Antibody design against gas vesicle protein G2

The site on gas vesicle protein G2 from Halobacterium salinarum posed a problem of mixed chemistry. Its helices placed acidic side chains close to arginines, glutamines and exposed hydrophobic residues, so an antibody Fv had to cover nonpolar surface without stranding the charges beside it. All structures and binding outcomes here came from computation, not measurement.

Target sequence: MFVLDDLFVNPFLSLVDILQTMALDELYDTSEIRDQIKENQLLYEIGDRPADEYERRKQELEAQLRTAEQIRDQMRDRMEIKN

Starting Fv: VH: QVQLVQSGAEVKKPGASVKVSCKASGYTFTDYYIHWVRQAPGQGLEWMGRINPNSGKTKYAPRLQDRVTMTRDTSTSTVYMELSSLRSEDTAVYYCARFIILSGFDYWGQGTTVTVSS VL: DVVMTQSPLSLPVTLGQPASISCKSSQSFLDDIAKLFFHWFQQRPGQSPRRLIYKASTRASGVPDRFSGSGSGTDFTLKISRVEAEDVGVYYCMQHLQYPYTFGQGTRLEIK

The predicted pose of the binder on its target:
């Protein structure tokens, strides 16, 4: 049994509700990830974060954002097929 | 260097509580979640929960959520895990670990042995 | 809870020979997504666990290339191409796609 199977048999479940039953809550709020990208940039620009830490954090956050968008798109596509 | 240093071993009686600390250094404390994982003697690993040190928000394993509390102090870069109503089956080594989303636990504390005995 | 089932639970191996450890999850999300949330850890005797493989197949920093991971969906495999004495320990798979995060039971690797 998979979480996406619930989407196919229960049309009243929202995408946000399904994402919250999976351990994706750290990823699905992309505005939070974007805020962290801005914070990382700011800390680097004001001299509070060394260049190597900045680059590592930047790569982590950008990968998280791309993956969150990929998962969201894949789940949306499966819901559209259900229709 | 990233380090997670935990408080020392504890011996407790059934019904008591234990509070284990985990002090982080070598990175920006609020950037990464801290998780707690325990290991009973001769057994595997059990995930207990996690805390976002930036917001203080927590998520606990359902089997433990009645008894576990995780907190943090950003001024000392320290996370705490408190387990109440201790039972003999809570005897374990308790680990804190730094979590990177999609990359798992990259740094672990040294472990804290908690022994619950009559 | 998602159950992660490892086999074998005990793995005696002759030095220099290959080793393979299987981990199967009781549930899967999507084959391509599931592997992103699947990791392997090594615990040497008397030590904390350490990250070995993440995202099913990416080696962590400092992990020798004799270790490799593969799999998708519900079936994941850790391979050691040539076992060395330092590889003795317990190996755990883990998923964090669904709460609670769960580990396999562990596979104890020993030298014959």
């Amino acid at each position: 049994m998979f979480v996406l199977d619930d989407l196919f048999v229960n049309p009243f479940l929202s995408l946000v509700d399904i994402l919250q039953t999976m351990a994706l809550d750290e990823l699905y709020d992309t505005s939070e990830i974007r805020d962290q990208i801005k914070e990382n940039q700011l800390l680097y620009e004001i001299g509070d974060r060394p260049a190597d830490e900045y680059e590592r954090r930047k790569q982590e956050l950008e990968a998280q954002l791309r993956t969150a968008e990929q998962i969201r798109d894949q789940m949306r596509d499966r819901m559209e097929i259900k229709n | 260097q990233v380090q997670l240093v935990q408080s020392g071993a504890e011996v407790k009686k059934p019904g008591a509580s234990v509070k284990v600390s985990c002090k982080a250094s070598g990175y920006t404390f609020t950037d990464y979640y801290i998780h707690w994982v325990r290991q009973a003697p001769g057994q595997g690993l059990e995930w207990m929960g996690r805390i976002n040190p930036n917001s203080g928000k927590t998520k606990y394993a359902p089997r433990l959520q009645d008894r576990v509390t995780m907190t943090r102090d950003t001024s000392t870069s320290t996370v705490y895990m408190e387990l109440s109503s201790l039972r003999s089956e809570d005897t374990a080594v308790y680990y804190c670990a730094r979590f990177i989303i999609l990359s798992g636990f990259d740094y672990w504390g040294q472990g804290t042995t908690v022994t619950v005995s009559s | 809870d998602v159950v992660m089932t490892q086999s074998p639970l005990s793995l005696p191996v002759t030095l220099g020979q290959p080793a393979s450890i299987s981990c199967k999850s009781s549930q899967s999300f999507l084959d391509d997504i599931a592997k992103l949330f699947f990791h392997w850890f090594q615990q040497r005797p008397g030590q904390s666990p350490r990250r070995l493989i993440y995202k099913a197949s990416t080696r962590a920093s400092g992990v020798p290339d004799r270790f490799s991971g593969s799999g998708s969906g519900t079936d994941f495999t850790l391979k050691i191409s040539r076992v060395e004495a330092e590889d003795v320990g317990v190996y755990y798979c883990m998923q964090h796609l669904q709460y609670p995060y769960t580990f396999g039971q562990g596979t104890r690797l020993e030298i014959k």

The prefixes H: and L: mark the binder's heavy and light chains, and unprefixed residues belong to the target. Numbering runs sequentially along each chain. Each candidate was made from, and compared with, the best design so far, called the reference.

The first candidate, with valine in place of H:Ile100, was predicted to grip the target about as firmly as the starting design. In CDR-H3, isoleucine had only grazed Glu60, while valine rested against it, and L:Asp32 gained a salt bridge to Arg78. These contacts brought no clear benefit, and isoleucine stayed.

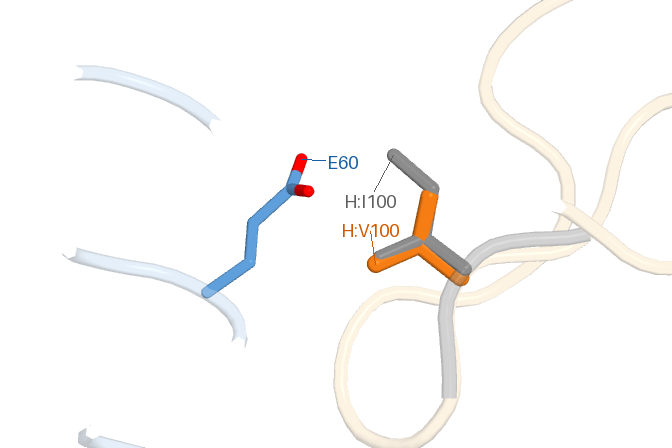
Valine in place of H:Ile100 beside Glu60, with the old side chain gray, the new one orange and the target blue. Each close-up shows one of several predicted models, with close polar atoms joined by dashes; the text goes by what most predictions agree on, which may be fewer bonds.

Tryptophan in place of L:Leu30, with methionine in place of L:Tyr99, seemed to hurt predicted binding severely. The leucine had lain against Arg78, and the tyrosine had covered Ala23 and hydrogen-bonded to Asp25. Methionine could not replace that hydroxyl, and tryptophan may have been too bulky, but no reliable pose emerged to show either effect.

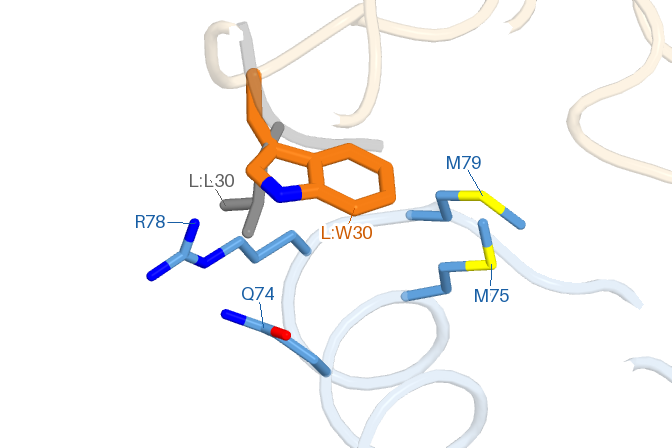
Tryptophan in place of L:Leu30 near Gln74, Met75, Arg78 and Met79, with the old binder laid onto the new pose.

For phenylalanine in place of L:Leu97, the computed outcome was a slight gain. The CDR-L3 leucine had shared a backbone hydrogen bond with Ala23, whereas phenylalanine only brushed Met22 and Ala23. The benefit may have been indirect, since L:Phe29 now met Leu24. This candidate became the reference.

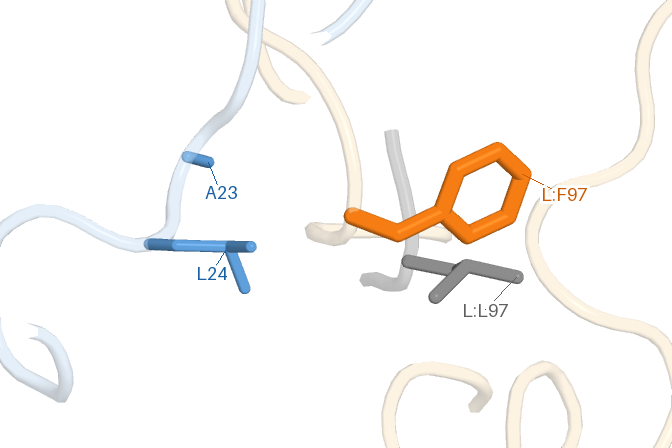
Phenylalanine in place of L:Leu97 near Ala23 and Leu24.

Tyrosine in place of H:Leu102 and lysine in place of L:Ser28 yielded a binder expected to hold less firmly. Tyrosine kept leucine's contacts with Leu27 and Thr67 and added Ile71. The serine had lacked a steady partner, while lysine lay against Met1 and Phe2 and made backbone bonds to Phe2 and Val3. Losses elsewhere may have outweighed this: L:Phe37 left Leu27, and the hydrogen bonds from L:Tyr99 to Asp25 and H:Thr28 to Arg49 disappeared.

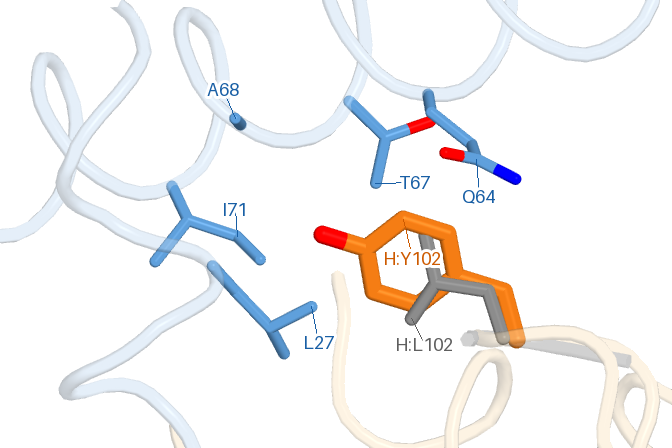
Tyrosine in place of H:Leu102 among Leu27, Thr67 and Ile71.

Serine in place of L:Ile33, together with isoleucine in place of L:Tyr99, appeared to damage modelled binding greatly. L:Ile33 had rested on Gln70 and Ile71, and the tyrosine had engaged the Thr21 backbone, Ala23 and Asp25. The pair removed both a nonpolar side chain and a hydrogen-bond donor suited to an acid, though the new complex was too uncertain to interpret.

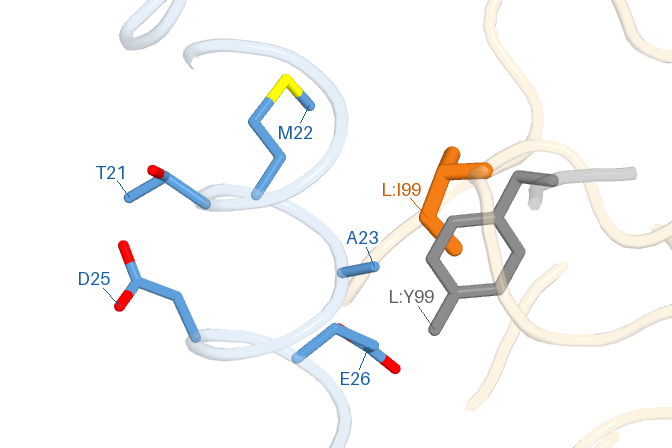
Isoleucine in place of L:Tyr99 near Thr21, Ala23 and Asp25.

The predicted result of aspartate in place of H:Phe99 and leucine in place of L:Phe97 was a large loss, with no dependable pose. H:Phe99 had made no lasting target contact, and L:Phe97 only glancing ones. Leucine merely undid a slight gain, which pointed to the aspartate. A charge replacing an aromatic ring may have disturbed the base of CDR-H3.

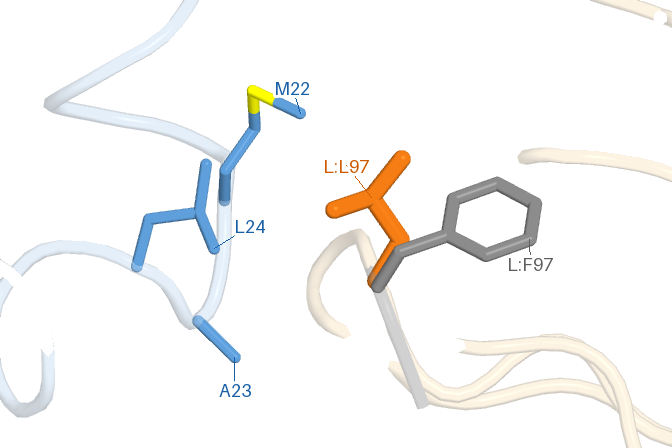
Leucine in place of L:Phe97 near Met22, Ala23 and Leu24.

Isoleucine in place of H:Leu102 and alanine in place of L:Tyr101 gave a weaker predicted grip. The leucine had sat against Leu27 and Thr67, while the tyrosine had scarcely reached Ala23. Its ring may have supported neighbouring loops, but there was no trustworthy structure to confirm this.

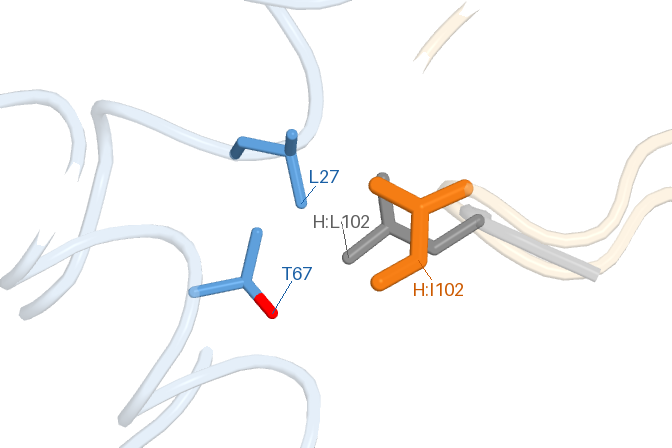
Isoleucine in place of H:Leu102 beside Leu27 and Thr67.

Glutamine in place of L:Leu36, with valine in place of L:Phe37, seemed to impair computed binding. The leucine had only skimmed Thr67, but the phenylalanine had spanned Leu24, Leu27 and Ile71. Valine was plausibly too short to cover that hydrophobic patch, although the new arrangement remained unresolved.

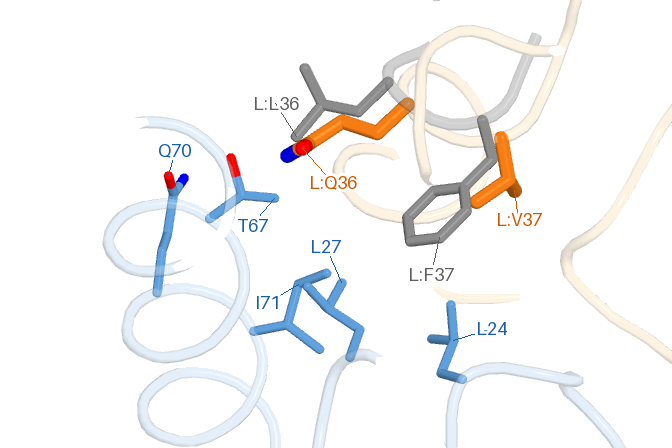
Valine in place of L:Phe37 and glutamine in place of L:Leu36 near Leu24, Leu27, Thr67 and Ile71.

With serine in place of H:Ile100 and tyrosine in place of H:Ile101, the prediction was a loss. H:Ile100 had lightly touched Glu60 and Gln64, and H:Ile101 had fitted against Leu27 and Gln64. Shrinking one side chain while enlarging its neighbour may have spoiled the loop's fit, but the new contacts could not be placed reliably.

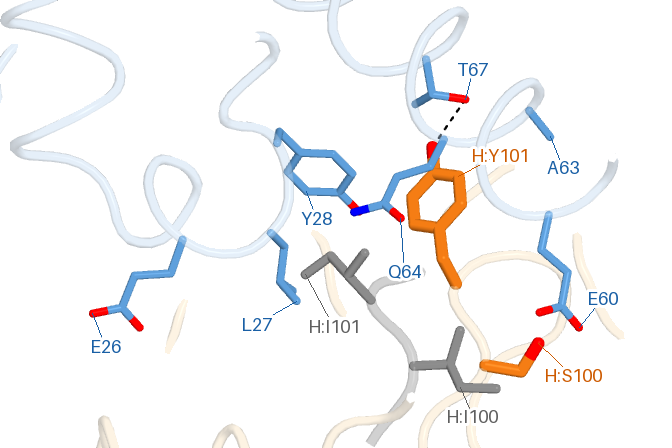
Serine in place of H:Ile100 and tyrosine in place of H:Ile101 near Leu27, Glu60 and Gln64.

Glutamine in place of H:Tyr32 and valine in place of L:Tyr101 produced a binder modelled to hold far less tightly. H:Tyr32, in CDR-H1, had both lain against Glu60 and hydrogen-bonded to it, whereas L:Tyr101 had hardly met Ala23. No credible pose resulted, and the loss of either ring could have been responsible.

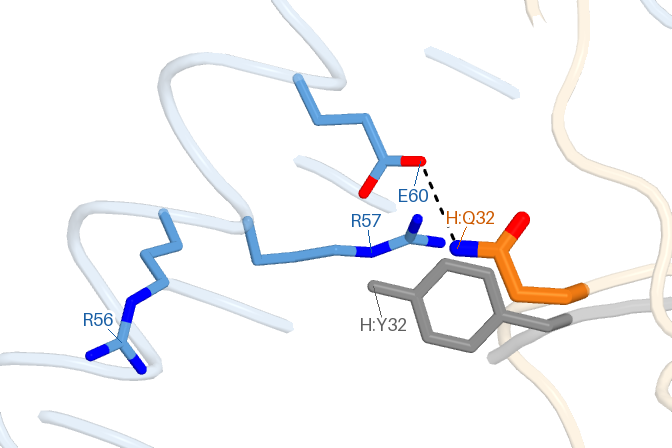
Glutamine in place of H:Tyr32 near Arg56, Arg57 and Glu60.

Asparagine in place of L:Ile33 seemed to hurt predicted binding. In CDR-L1, packing against Gln70 and Ile71 gave way to hydrogen bonds with Gln70 and Gln74. Exposed hydrogen bonds compete with water, so they probably failed to repay the lost nonpolar contact.

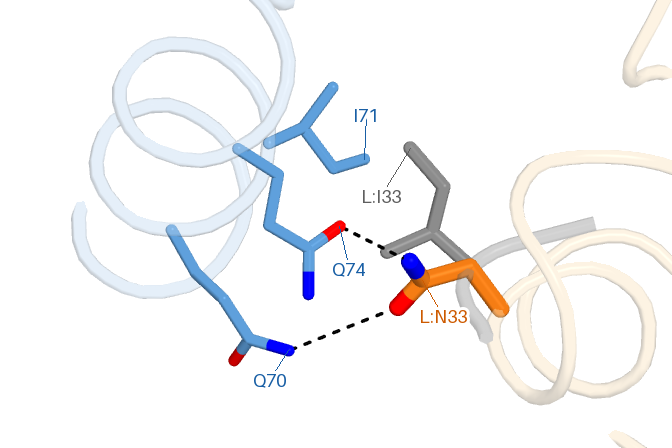
Asparagine in place of L:Ile33 beside Gln70, Ile71 and Gln74.

For serine in place of L:Ile33, this time alone, the computed outcome was a slight loss. Serine likewise gave up Gln70 and Ile71, gaining a hydrogen bond to Gln74. The small penalty suggested that the earlier large loss with this serine owed much to the accompanying replacement of L:Tyr99.

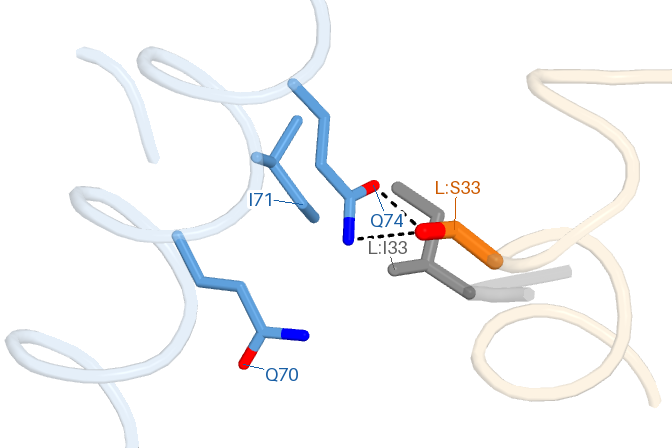
Serine in place of L:Ile33 beside Gln70, Ile71 and Gln74.

Asparagine in place of H:Tyr33 and lysine in place of H:Asn54 yielded a binder predicted to grip far more firmly. Where tyrosine had leaned on Glu26, asparagine hydrogen-bonded to it. In CDR-H2, H:Asn54 had lacked a regular partner, but lysine formed salt bridges with Glu32 and Glu39. New hydrogen bonds also joined H:Asn52 to Glu26, H:Lys59 to Gln20 and the H:Ile101 backbone to Gln64. Both mutations plausibly suited this acidic surface, though neither was tested alone. The pair entered the reference.

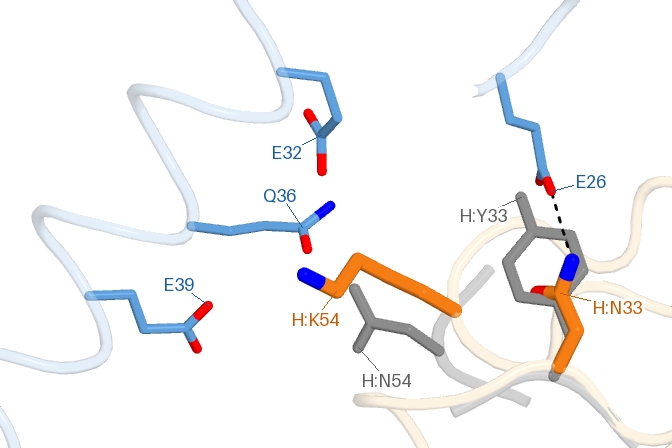
Lysine in place of H:Asn54 and asparagine in place of H:Tyr33 near Glu26, Glu32 and Glu39.

Lysine in place of H:Ile100 appeared to weaken modelled binding. It kept isoleucine's packing against Glu60 and added a salt bridge there, but H:Lys54 lost Glu32 and H:Ile101 lost its backbone bond to Gln64. The new ion pair may have come at the expense of better-placed ones.

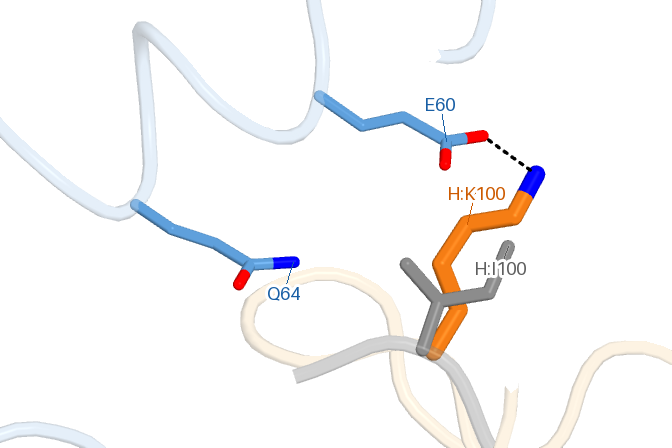
Lysine in place of H:Ile100 beside Glu60 and Gln64.

The predicted outcome for valine in place of L:Gln27 was a wash. Glutamine had touched Val3, and valine met Val9 instead. Other light-chain residues gained contact with Leu4, while bonds to Met1, Gln20 and Glu32 were lost, changes that may have cancelled out. Glutamine stayed.

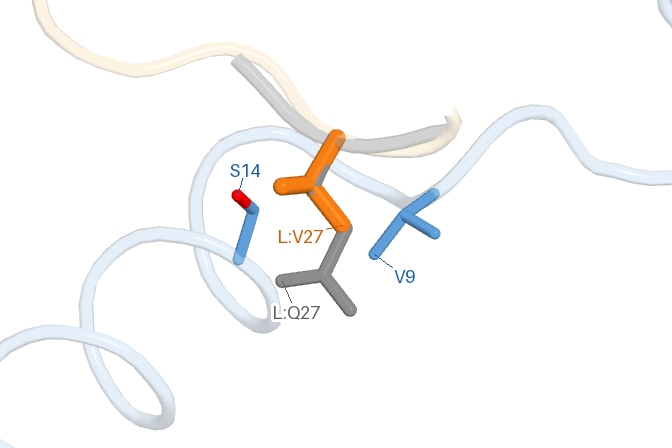
Valine in place of L:Gln27 near Val9 and Ser14, with the old binder laid onto the new pose.

Glutamine in place of H:Ile101 and valine in place of L:Ile33 gave a slightly firmer computed grip. Glutamine preserved the packing against Leu27 and Gln64 and the backbone bond to Gln64. Valine rested on Gln70 where isoleucine had met Ile71. The benefit may have arisen nearby, as H:Arg50 gained a salt bridge to Glu26 and L:Phe37 reached Ile71. Both mutations were carried forward.

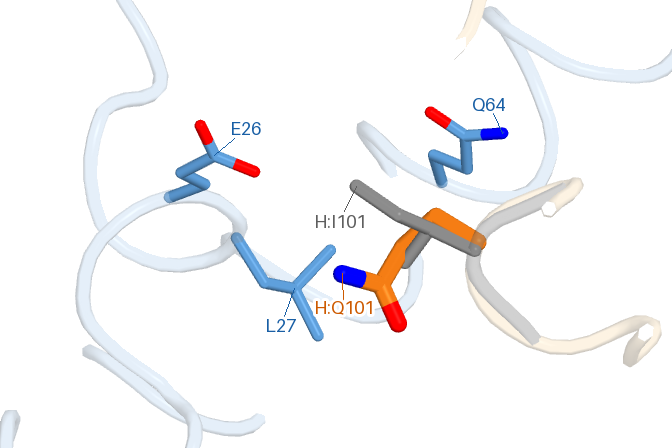
Glutamine in place of H:Ile101 near Glu26, Leu27 and Gln64.

Isoleucine in place of H:Leu102, with glutamate in place of L:Asp32, seemed not to matter for predicted binding. Isoleucine kept Gln64 and Thr67 but traded Leu27 for Ala63, and the longer acid moved its hydrogen bond from Gln74 to Gln70. Neither was retained. The tolerance for isoleucine hinted that its earlier pairing had suffered from losing L:Tyr101.

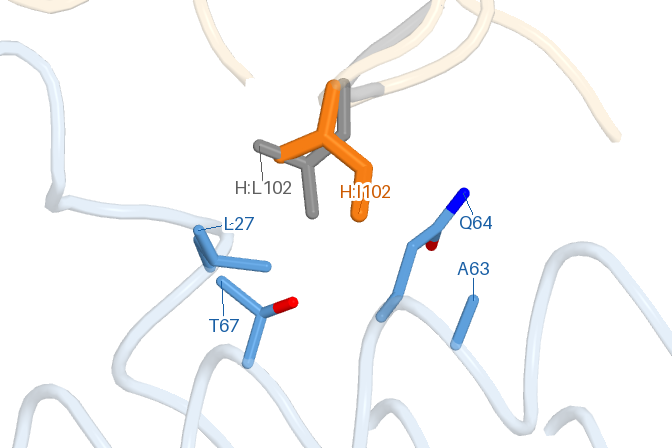
Isoleucine in place of H:Leu102 among Leu27, Ala63, Gln64 and Thr67.

With leucine in place of L:Ser28 and tyrosine in place of L:Val33, the modelled result was about even. Serine's bonds to the Met1 and Val3 backbone gave way to leucine's contact with Phe2. Tyrosine extended valine's coverage of Gln70 to Ile71 and Gln74. Lost heavy-chain salt bridges to Glu26 and Glu32 may have offset this, and the reference stood.

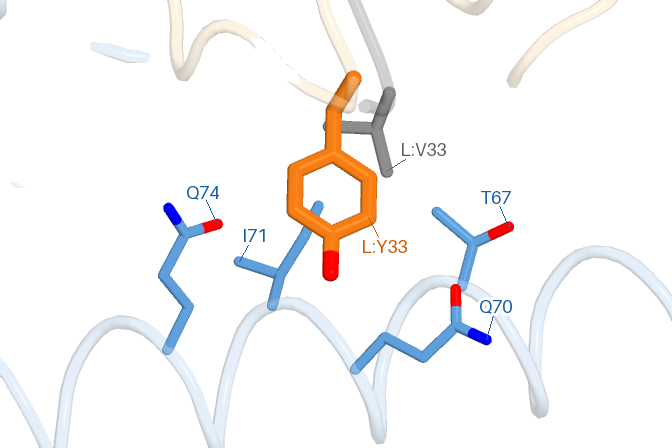
Tyrosine in place of L:Val33 near Thr67, Gln70, Ile71 and Gln74.

The best design overall carried five mutations, to H:Asn33, H:Lys54, H:Gln101, L:Val33 and L:Phe97. It was predicted to bind far better than the starting Fv, with a confidently modelled interface.

Final Fv: VH: QVQLVQSGAEVKKPGASVKVSCKASGYTFTDYNIHWVRQAPGQGLEWMGRINPKSGKTKYAPRLQDRVTMTRDTSTSTVYMELSSLRSEDTAVYYCARFIQLSGFDYWGQGTTVTVSS VL: DVVMTQSPLSLPVTLGQPASISCKSSQSFLDDVAKLFFHWFQQRPGQSPRRLIYKASTRASGVPDRFSGSGSGTDFTLKISRVEAEDVGVYYCMQHFQYPYTFGQGTRLEIK

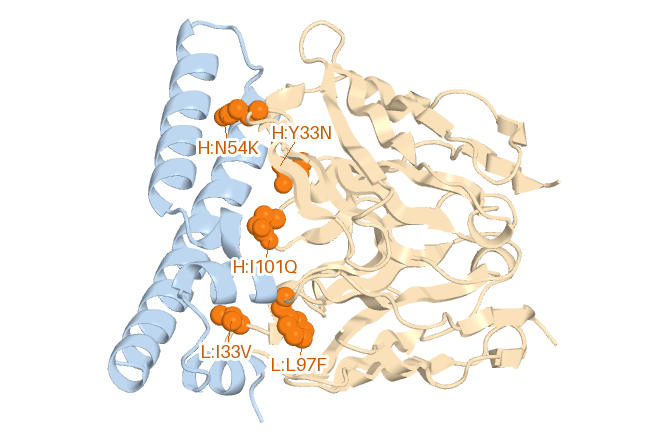
The whole final complex, with the target pale blue, the binder pale orange and the side chains that differ from the start as orange spheres.

The predictions favored hydrogen-bond donors and positive charges facing the target's acids. The largest gain came jointly from H:Asn33 at Glu26 and H:Lys54 at Glu32 and Glu39. Alongside them, H:Arg50 paired with Asp25 and Glu26, L:Tyr99 bonded to Asp25 and H:Tyr32 to Glu60, while H:Asp31 answered Arg49 and Arg57. The favored designs also kept nonpolar cover over Leu24, Leu27, Thr67 and Ile71, through an aromatic L:Phe37 and an aliphatic H:Leu102. A side chain able to pack near Gln70, such as L:Val33, fared better than a small polar one.

The predictions argued against replacing L:Tyr99 and, less certainly because the mutations came in pairs, against removing the rings of H:Tyr32, H:Phe99, L:Phe37 or L:Tyr101. They also preferred isoleucine or valine to lysine at the H:Ile100 position, where an added salt bridge did not make up for bonds lost elsewhere.